Designing a helical minibinder against NrdI

This site on NrdI, a flavoprotein associated with ribonucleotide reductase, poses a mixed chemical problem. Exposed hydrophobic side chains lie among asparagines, charged groups and loop backbone, so a binder has to cover greasy surface while making up for the water it strips from polar atoms.

Target sequence: MLIAYDSKTGNVKRFINKLKLPAVQIEEQMTIEEPYVLITYTTGFGQIPERVSSFLKKNAQNLVGVAASGNRNWGEKFAKSADLIADHYNVPVISKFELSGTFGDVERFKQEVSRVAAY

Starting binder, 76 residues: SKREKRIEEVKLDLKGDRKGLKRYKRKLRRQIKKVEKKPKKSERELMEIEDTKLDIIALKKEIAELEAELAELEAQ

Predicted complex (target, then binder):
């Protein structure tokens, strides 16, 4: 399962490095031609980052799940970008994690991705 | 205004990041104390400590960047 990601402050990139799965950072001109899971970041307002929103408009057809990093001190805004994406594109939220994620977060993410990939 | 909205956004992000920094510093202290009590230290526990240190560094960097942005916005 291919992972597409974007990272603002390096948190998502560090999570990606712990996964050791095939991953690409999203780019403006990128088109993905295979099923993929998106991992994104959030801010205190819980909005979908602009780069991620633009990417998804071109790549919605192969999106099979979404995860996001956040900060638990944002309360209801914690990793809200994942919820917004999941609602808009009708895909499951695979994971929400704080900052770069714990090793437990990595293990749970791999389990969820394996289930999506099997079906 | 656009500037006033950005100031409010930065203040909210700073508040959350500062609370997160305090929480992660406490997390780090607990992790170190737990490992120091054990005669045999697991590789996983040592990696978790290093990971928490990196998260703290990332939070400090983000806070510094937001503080600089806020100062610039308020000086306008």
């Amino acid at each position: 399962m291919l992972i597409a990601y974007d990272s603002k402050t390096g948190n998502v990139k560090r999570f990606i490095n712990k996964l050791k799965l095939p991953a690409v950072q999203i780019e403006e001109q990128m088109t993905i031609e295979e099923p993929y899971v998106l991992i994104t970041y959030t801010t205190g307002f819980g909005q979908i980052p602009e780069r991620v929103s633009s990417f998804l408009k071109k790549n919605a057809q192969n999106l099979v799940g979404v995860a996001a990093s956040g900060n638990r001190n944002w309360g209801e805004k914690f990793a809200k970008s994942a919820d917004l994406i999941a609602d808009h594109y009708n895909v499951p939220v695979i994971s929400k994690f704080e900052l770069s994620g714990t090793f437990g977060d990595v293990e749970r993410f791999k389990q969820e991705v394996s289930r999506v990939a099997a079906y | 205004s656009k500037r006033e909205k950005r100031i409010e956004e930065v203040k909210l992000d700073l508040k959350g990041d500062r609370k997160g920094l305090k929480r992660y510093k406490r997390k780090l202290r607990r992790q170190i104390k737990k490992v120091e009590k054990k005669p045999k230290k697991s590789e996983r526990e040592l990696m978790e400590i290093e990971d928490t240190k990196l998260d703290i560094i990332a939070l400090k960097k983000e806070i510094a960047e937001l503080e600089a942005e806020l100062a610039e916005l308020e000086a306008q």

Helix 1 of the binder runs past the target's Gly44, Phe45, Asn71, Asn73, Glu98 and Leu99. Helix 2 meets the target's Thr9, Arg14, Lys18, Leu99, Ser100 and Phe103. All structures, and all judgments that binding rises, falls or holds, are computed rather than measured. Each design applies one or more swaps to the current lead, the best binder so far, and is compared with it.

1. E9K+M47Q changes the binder's Glu9, which rests on target Phe45, and Met47, which rests on target Phe103. Under these swaps, the interface is predicted to become neither stronger nor weaker, and the starting binder remains the current lead. Both new side chains keep their aromatic partners, suggesting that their methylene groups can supply this packing. Binder Asp51 loses its salt bridge to target Arg14 at no evident net cost.

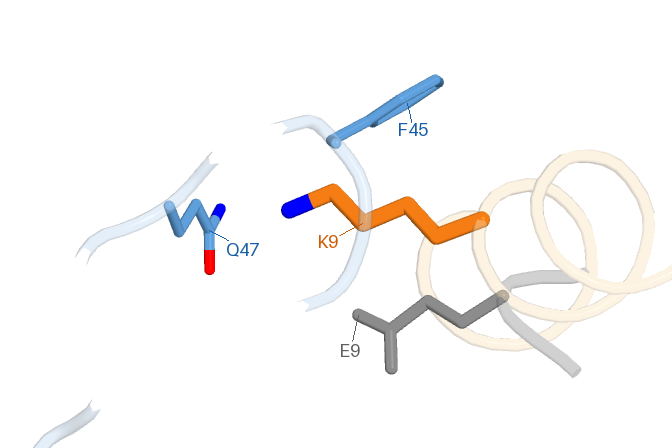
E9K beside target Phe45 and Gln47, with the old side chain gray, the new one orange and target residues blue. Dashes in these pictures mark polar contacts in a single prediction; some don't hold up in repeat predictions, and the text doesn't count them.

2. G20L+K27H alters helix 1, where the backbone of Gly20 hydrogen-bonds to target Asn73 and Lys27 grazes target Thr102. This variant's predicted engagement with the target intensifies, and it becomes the current lead. Leu20 lies against the target's Asn71, Glu98 and Leu99, while His27 finds no lasting partner. Filling the space beside the glycine is the likely benefit, although this design alone cannot separate the swaps.

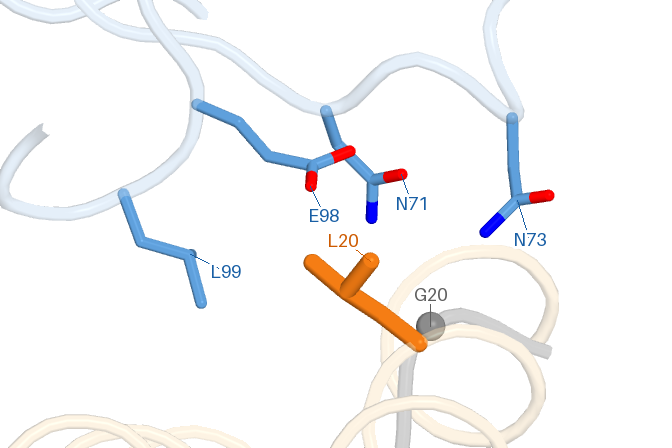
G20L with target Asn71, Asn73, Glu98 and Leu99.

3. L20F replaces the binder leucine that touches target Asn71, Glu98 and Leu99. The mutant is computed to be strongly affinity-reducing and is set aside. Phe20 misses target Leu99, and hydrogen bonds from the binder's Asp13 and Gly16 to the target's Gly44 and Asn71 disappear. The rigid ring probably fits poorly and disturbs the seating of helix 1.

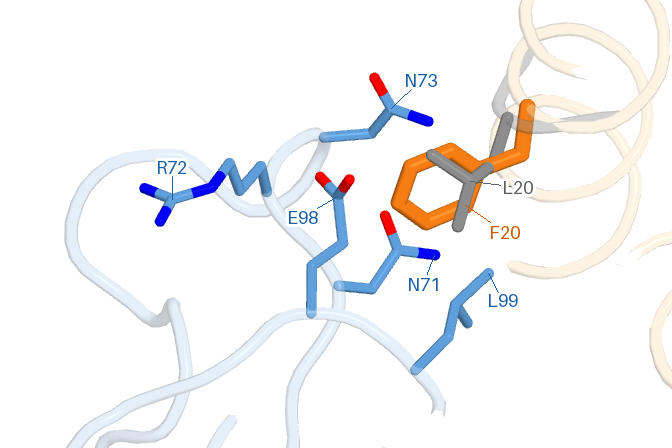
L20F with target Asn71, Arg72, Asn73, Glu98 and Leu99.

4. L59F enlarges a helix 2 leucine that only brushes target Leu99 in the current lead. The predicted effect on binding is severely detrimental, so Leu59 stays. No reliable bound arrangement emerges, which leaves no new contacts to inspect. There may be too little room for a ring, despite the leucine's light contact.

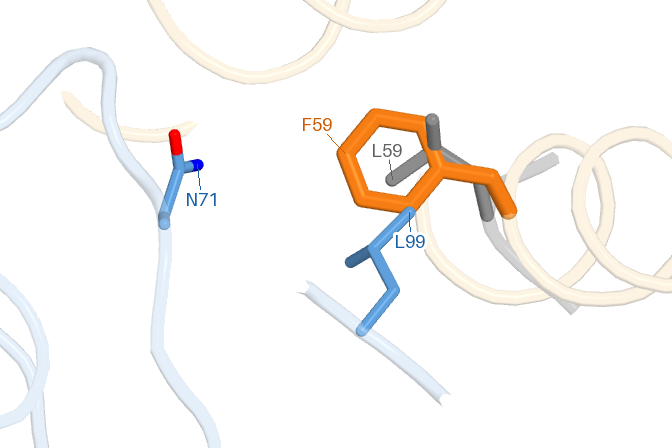
L59F with target Asn71 and Leu99.

5. L54W changes the helix 2 leucine lying against target Arg14. Carrying this swap, the binder is predicted to be greatly impaired in binding, and the current lead stands. Trp54 still meets that arginine, but on helix 1, Leu12 and Asp13 lose touch with target Gly44. Tryptophan often stacks well on arginine, yet here its bulk may shift the whole binder.

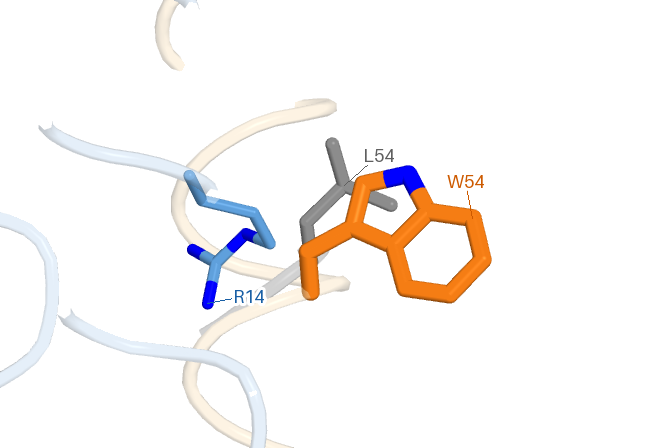
L54W with target Arg14.

6. R44I replaces a helix 2 arginine that leans on target Phe103. It yields a binder expected to grip the target about as firmly as the current lead, and is not carried forward. Ile44 makes no persistent contact, while binder Glu62 gains a hydrogen bond to target Thr9. The arginine's packing seems either minor or readily compensated.

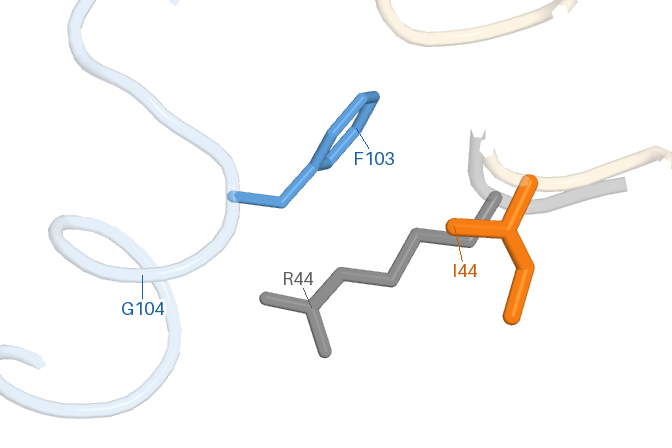
R44I with target Phe103 and Gly104.

7. L20H puts a polar ring where the binder's leucine meets target Asn71, Glu98 and Leu99. Under L20H, the modelled interface becomes weaker, so leucine is retained. His20 keeps these partners and hydrogen-bonds to the asparagine and glutamate, but binder Asp17 loses its own bond to target Asn71. The new bonds probably fail to repay the cost of accommodating a ring and taking it out of water.

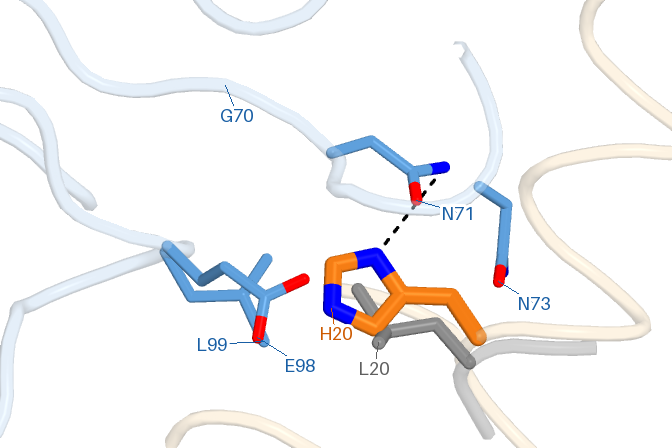
L20H with target Gly70, Asn71, Asn73, Glu98 and Leu99.

8. E9D shortens the helix 1 glutamate on target Phe45 while preserving its charge. The variant's engagement is predicted to fade, and Glu9 stays. Asp9 still touches the ring, but binder Leu12 parts from target Gly44. Since lysine is tolerated here in design 1, length appears to matter more than charge.

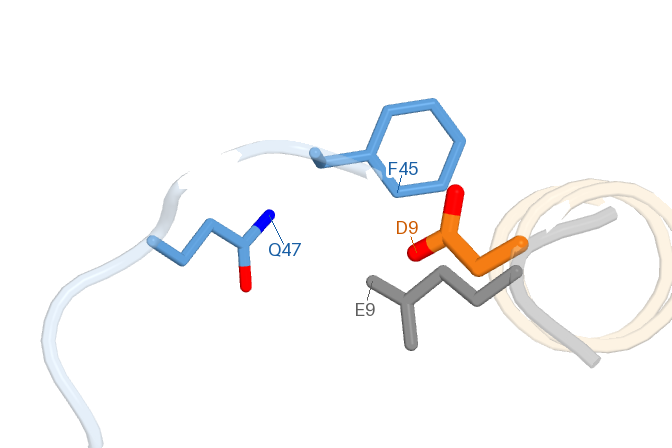
E9D with target Phe45 and Gln47.

9. L20Y substitutes tyrosine for the binder leucine beside target Asn71, Glu98 and Leu99. The prediction classes this mutant as affinity-reducing, and the current lead is unchanged. Tyr20 keeps that packing and hydrogen-bonds to target Glu98 and the backbone of target Arg72, while the binder's Asp13, Gly16 and Asp17 lose hydrogen bonds. A ring again seems to unsettle helix 1, with polar bonds perhaps softening the penalty relative to phenylalanine.

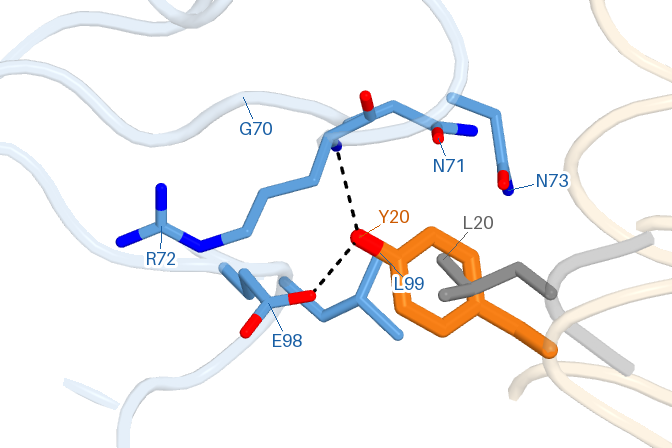
L20Y with target Gly70, Asn71, Arg72, Asn73, Glu98 and Leu99.

10. D13W replaces the helix 1 aspartate that hydrogen-bonds to the backbone of target Gly44. Its computed effect on binding is detrimental, and the swap is dropped. Trp13 spreads over target Thr43, Gly44 and Trp74, but the hydrogen bond goes, as does binder Leu12's contact with that glycine. The indole may crowd the loop more than it complements it.

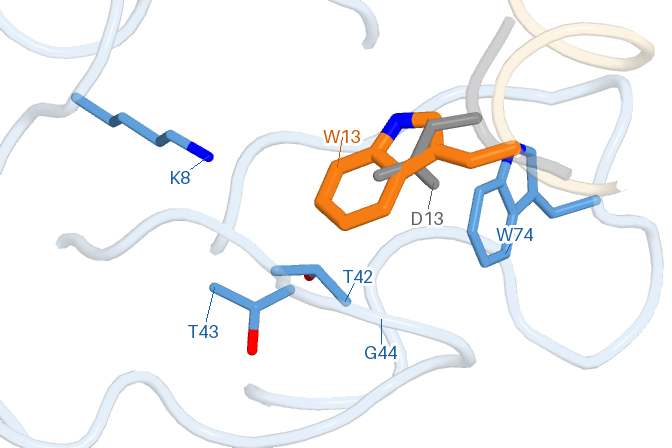
D13W with target Lys8, Thr42, Thr43, Gly44 and Trp74.

11. K19L+D55Y alters both helices. Binder Lys19 lies against target Asn73, while binder Asp55 forms a salt bridge with the target's Arg14, touches its Leu99 and hydrogen-bonds to its Ser100. With both swaps, the binder is greatly impaired in predicted binding, and neither is kept. It has no dependable placement on the target. Losing the aspartate's polar network is a plausible cause, but K19L may contribute.

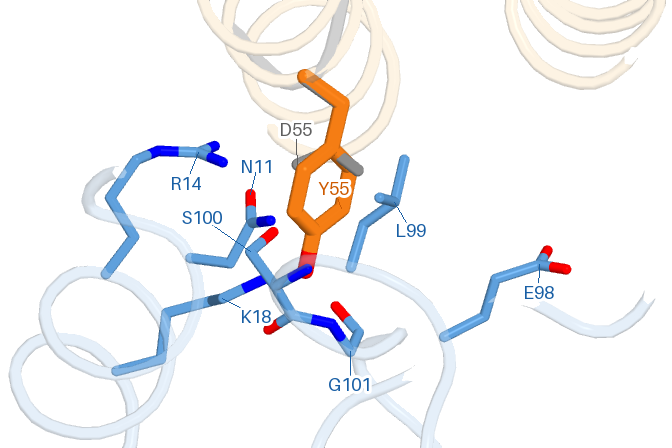
D55Y laid onto the earlier design's pose, with target Asn11, Arg14, Lys18, Glu98, Leu99, Ser100 and Gly101.

12. G16F adds a ring to helix 1 at a glycine whose backbone hydrogen-bonds to target Asn71 and Asn73. The resulting binder is predicted to grip more firmly and becomes the current lead. Phe16 preserves those bonds and settles against target Asn73 and Trp74. Elsewhere, binder Arg44 gains a salt bridge to target Glu107, while the binder's Leu12 and Asp13 release target Gly44. The new aromatic packing probably outweighs these losses.

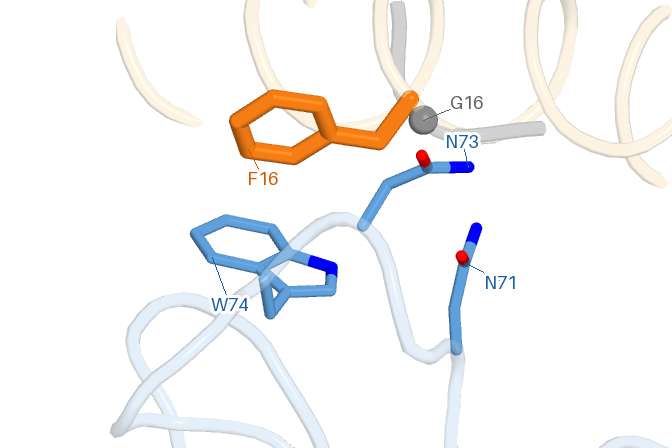
G16F with target Asn71, Asn73 and Trp74.

13. E8M+L20V changes the binder's Glu8, which has no regular target partner, and Leu20, which sits against target Asn71, Glu98 and Leu99. Under this pair, the interface is expected to weaken, so the current lead stands. Met8 stays unengaged, Val20 only skims the target, and binder Tyr24 loses its packing against target Glu98. Valine is probably too short, though the swaps are not tested separately.

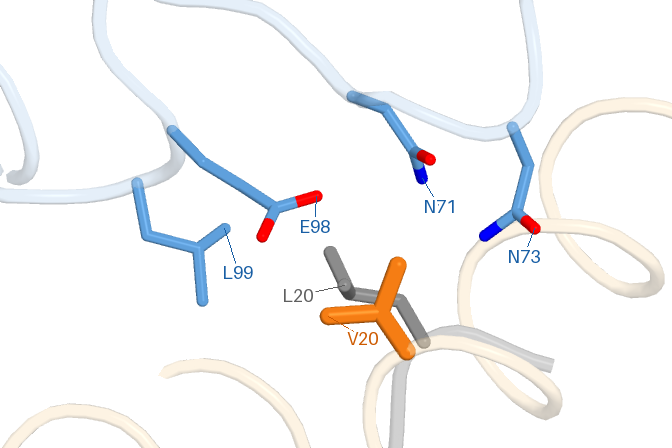
L20V with target Asn71, Asn73, Glu98 and Leu99.

14. H27K restores the original helix 1 lysine in place of a histidine with no stable target contact. The variant's modelled engagement remains steady, and the current lead keeps His27. Lys27 merely grazes target Thr102. The indifference of this position points to G20L as the source of the gain in design 2.

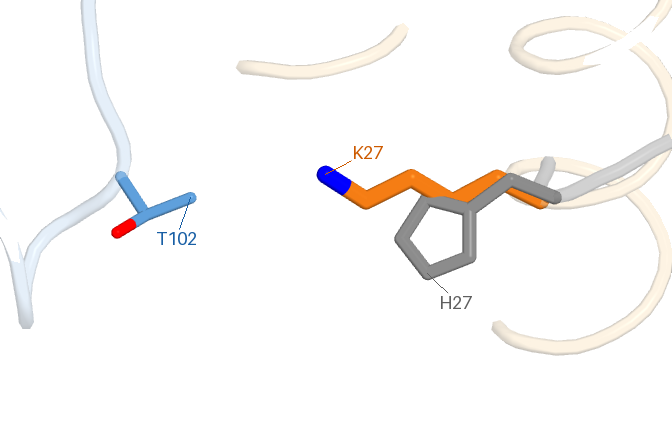
H27K with target Thr102.

15. R44L+D51W removes charges from helix 2. Both old residues touch target Phe103, with Arg44 salt-bridged to target Glu107 and Asp51 to target Lys18. The mutant is computed to be strongly affinity-reducing and is discarded. No trustworthy complex is obtained. Suspicion falls on D51W because position 44 tolerates isoleucine in design 6, but that involves a different swap and a lead without the Glu107 bridge.

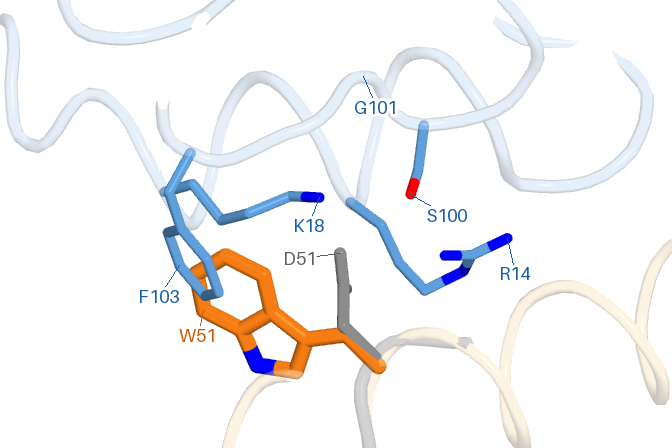
D51W laid onto the earlier design's pose, with target Arg14, Lys18, Ser100, Gly101 and Phe103.

16. D55L puts a hydrophobic side chain in place of the binder aspartate that engages target Arg14, Leu99 and Ser100. The predicted effect on binding is severely detrimental, so Asp55 stays. The binder's position on the target becomes uncertain. Leucine can supply neither the salt bridge nor the side-chain hydrogen bond, and together with design 11 this suggests that the carboxylate anchors helix 2.

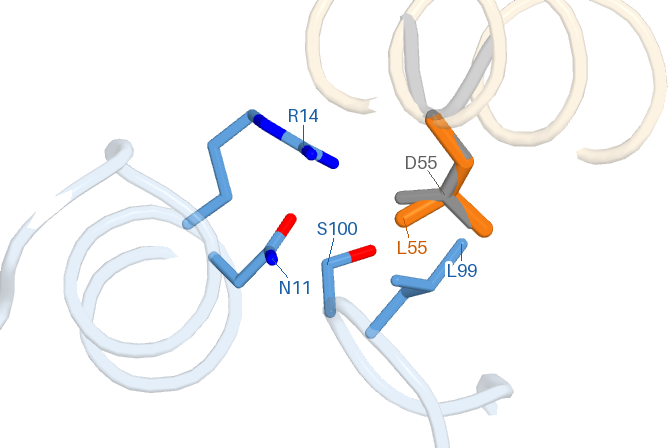
D55L laid onto the earlier design's pose, with target Asn11, Arg14, Leu99 and Ser100.

17. K5Y+D13T changes helix 1 at Lys5, which has no sustained target contact, and Asp13, which now only brushes target Gly44 and Trp74. Carrying both, the binder is improved in predicted binding and becomes the current lead. Tyr5 rests on target Phe45, Thr13 lightly meets target Trp74, and binder Glu9 reaches target Gly44, while binder Arg44 loses its salt bridge. The aromatic contact is an appealing explanation, but either swap could be responsible.

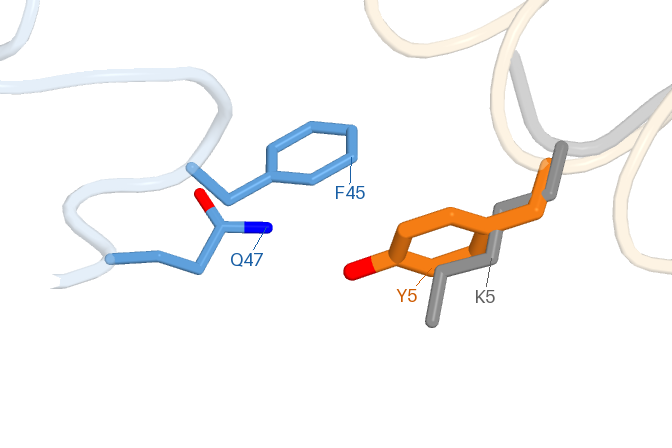
K5Y with target Phe45 and Gln47.

18. L20M+L59F replaces the binder's Leu20, seated against target Asn71, Glu98 and Leu99, and its Leu59, at the fringe of target Leu99. The pair yields a binder expected to grip far less firmly, and both leucines stay. No credible bound structure results. L59F alone behaves the same way in design 4 and could account for this, so methionine's own effect remains unknown.

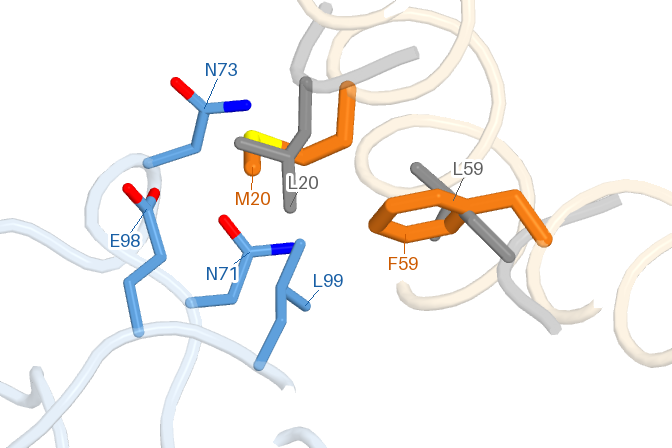
L20M+L59F with target Asn71, Asn73, Glu98 and Leu99.

19. E48L replaces a helix 2 glutamate lying against target Phe103. Under E48L, the predicted interface becomes neither stronger nor weaker, and Glu48 is retained. Leu48 meets the same ring, binder Thr13 closes on target Trp74, and binder Asp51 loses packing against target Lys18. As with the swaps at binder positions 44 and 47 in designs 6 and 1, hydrophobicity beside this ring seems to matter little.

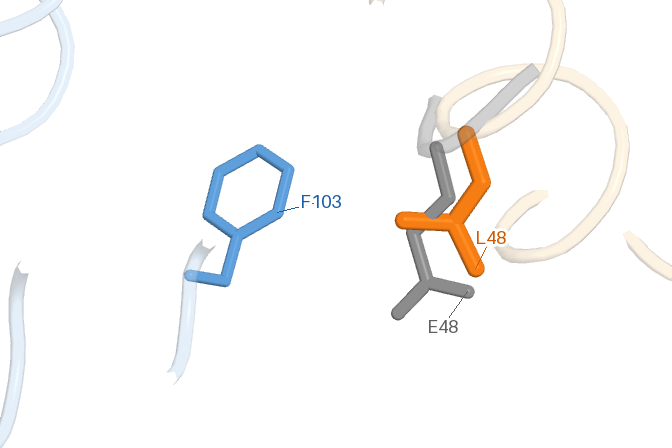
E48L with target Phe103.

The best binder overall is design 17, which carries K5Y+D13T+G16F+G20L+K27H. It is predicted to bind far better than the starting binder, and its interface is modelled with confidence.

Final sequence: SKREYRIEEVKLTLKFDRKLLKRYKRHLRRQIKKVEKKPKKSERELMEIEDTKLDIIALKKEIAELEAELAELEAQ

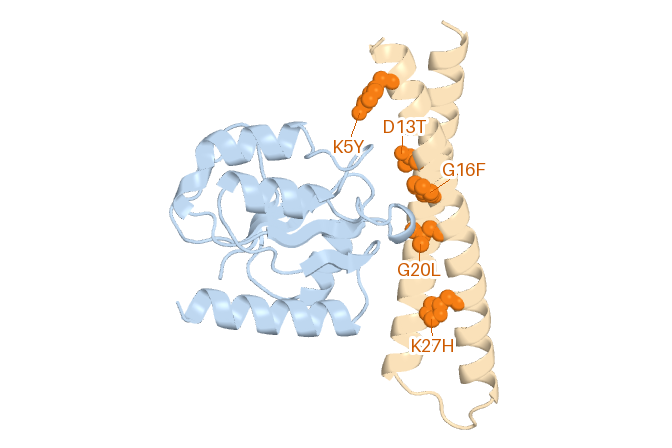
The whole final complex, with the target pale blue, the binder pale orange and side chains that differ from the start as orange spheres.

On helix 1, the predictions favor added packing where the starting binder has glycine. Position 16 suits phenylalanine, which covers target Asn73 and Trp74 while keeping its backbone hydrogen bonds. Position 20 suits leucine against target Asn71, Glu98 and Leu99, and every ring tried there does worse, even those that add hydrogen bonds. Near target Phe45, the predictions prefer a long side chain at binder position 9, and Tyr5 together with Thr13. Binder Asp17 bonds to target Asn71, and the binder's Arg23 and Tyr24 to target Glu98, though these positions are untested.

On helix 2, the predictions favor keeping the acids that face the target's basic residues: Asp55 for target Arg14 and nearby Ser100 and, less certainly, Asp51 for target Lys18. Binder positions 44, 47 and 48, around target Phe103, tolerate some change but show no gain. The swaps to avoid, by these predictions, are hydrophobic replacements for those aspartates, shortening Glu9 to aspartate, and large aromatic side chains at binder positions 13, 20, 54 and 59.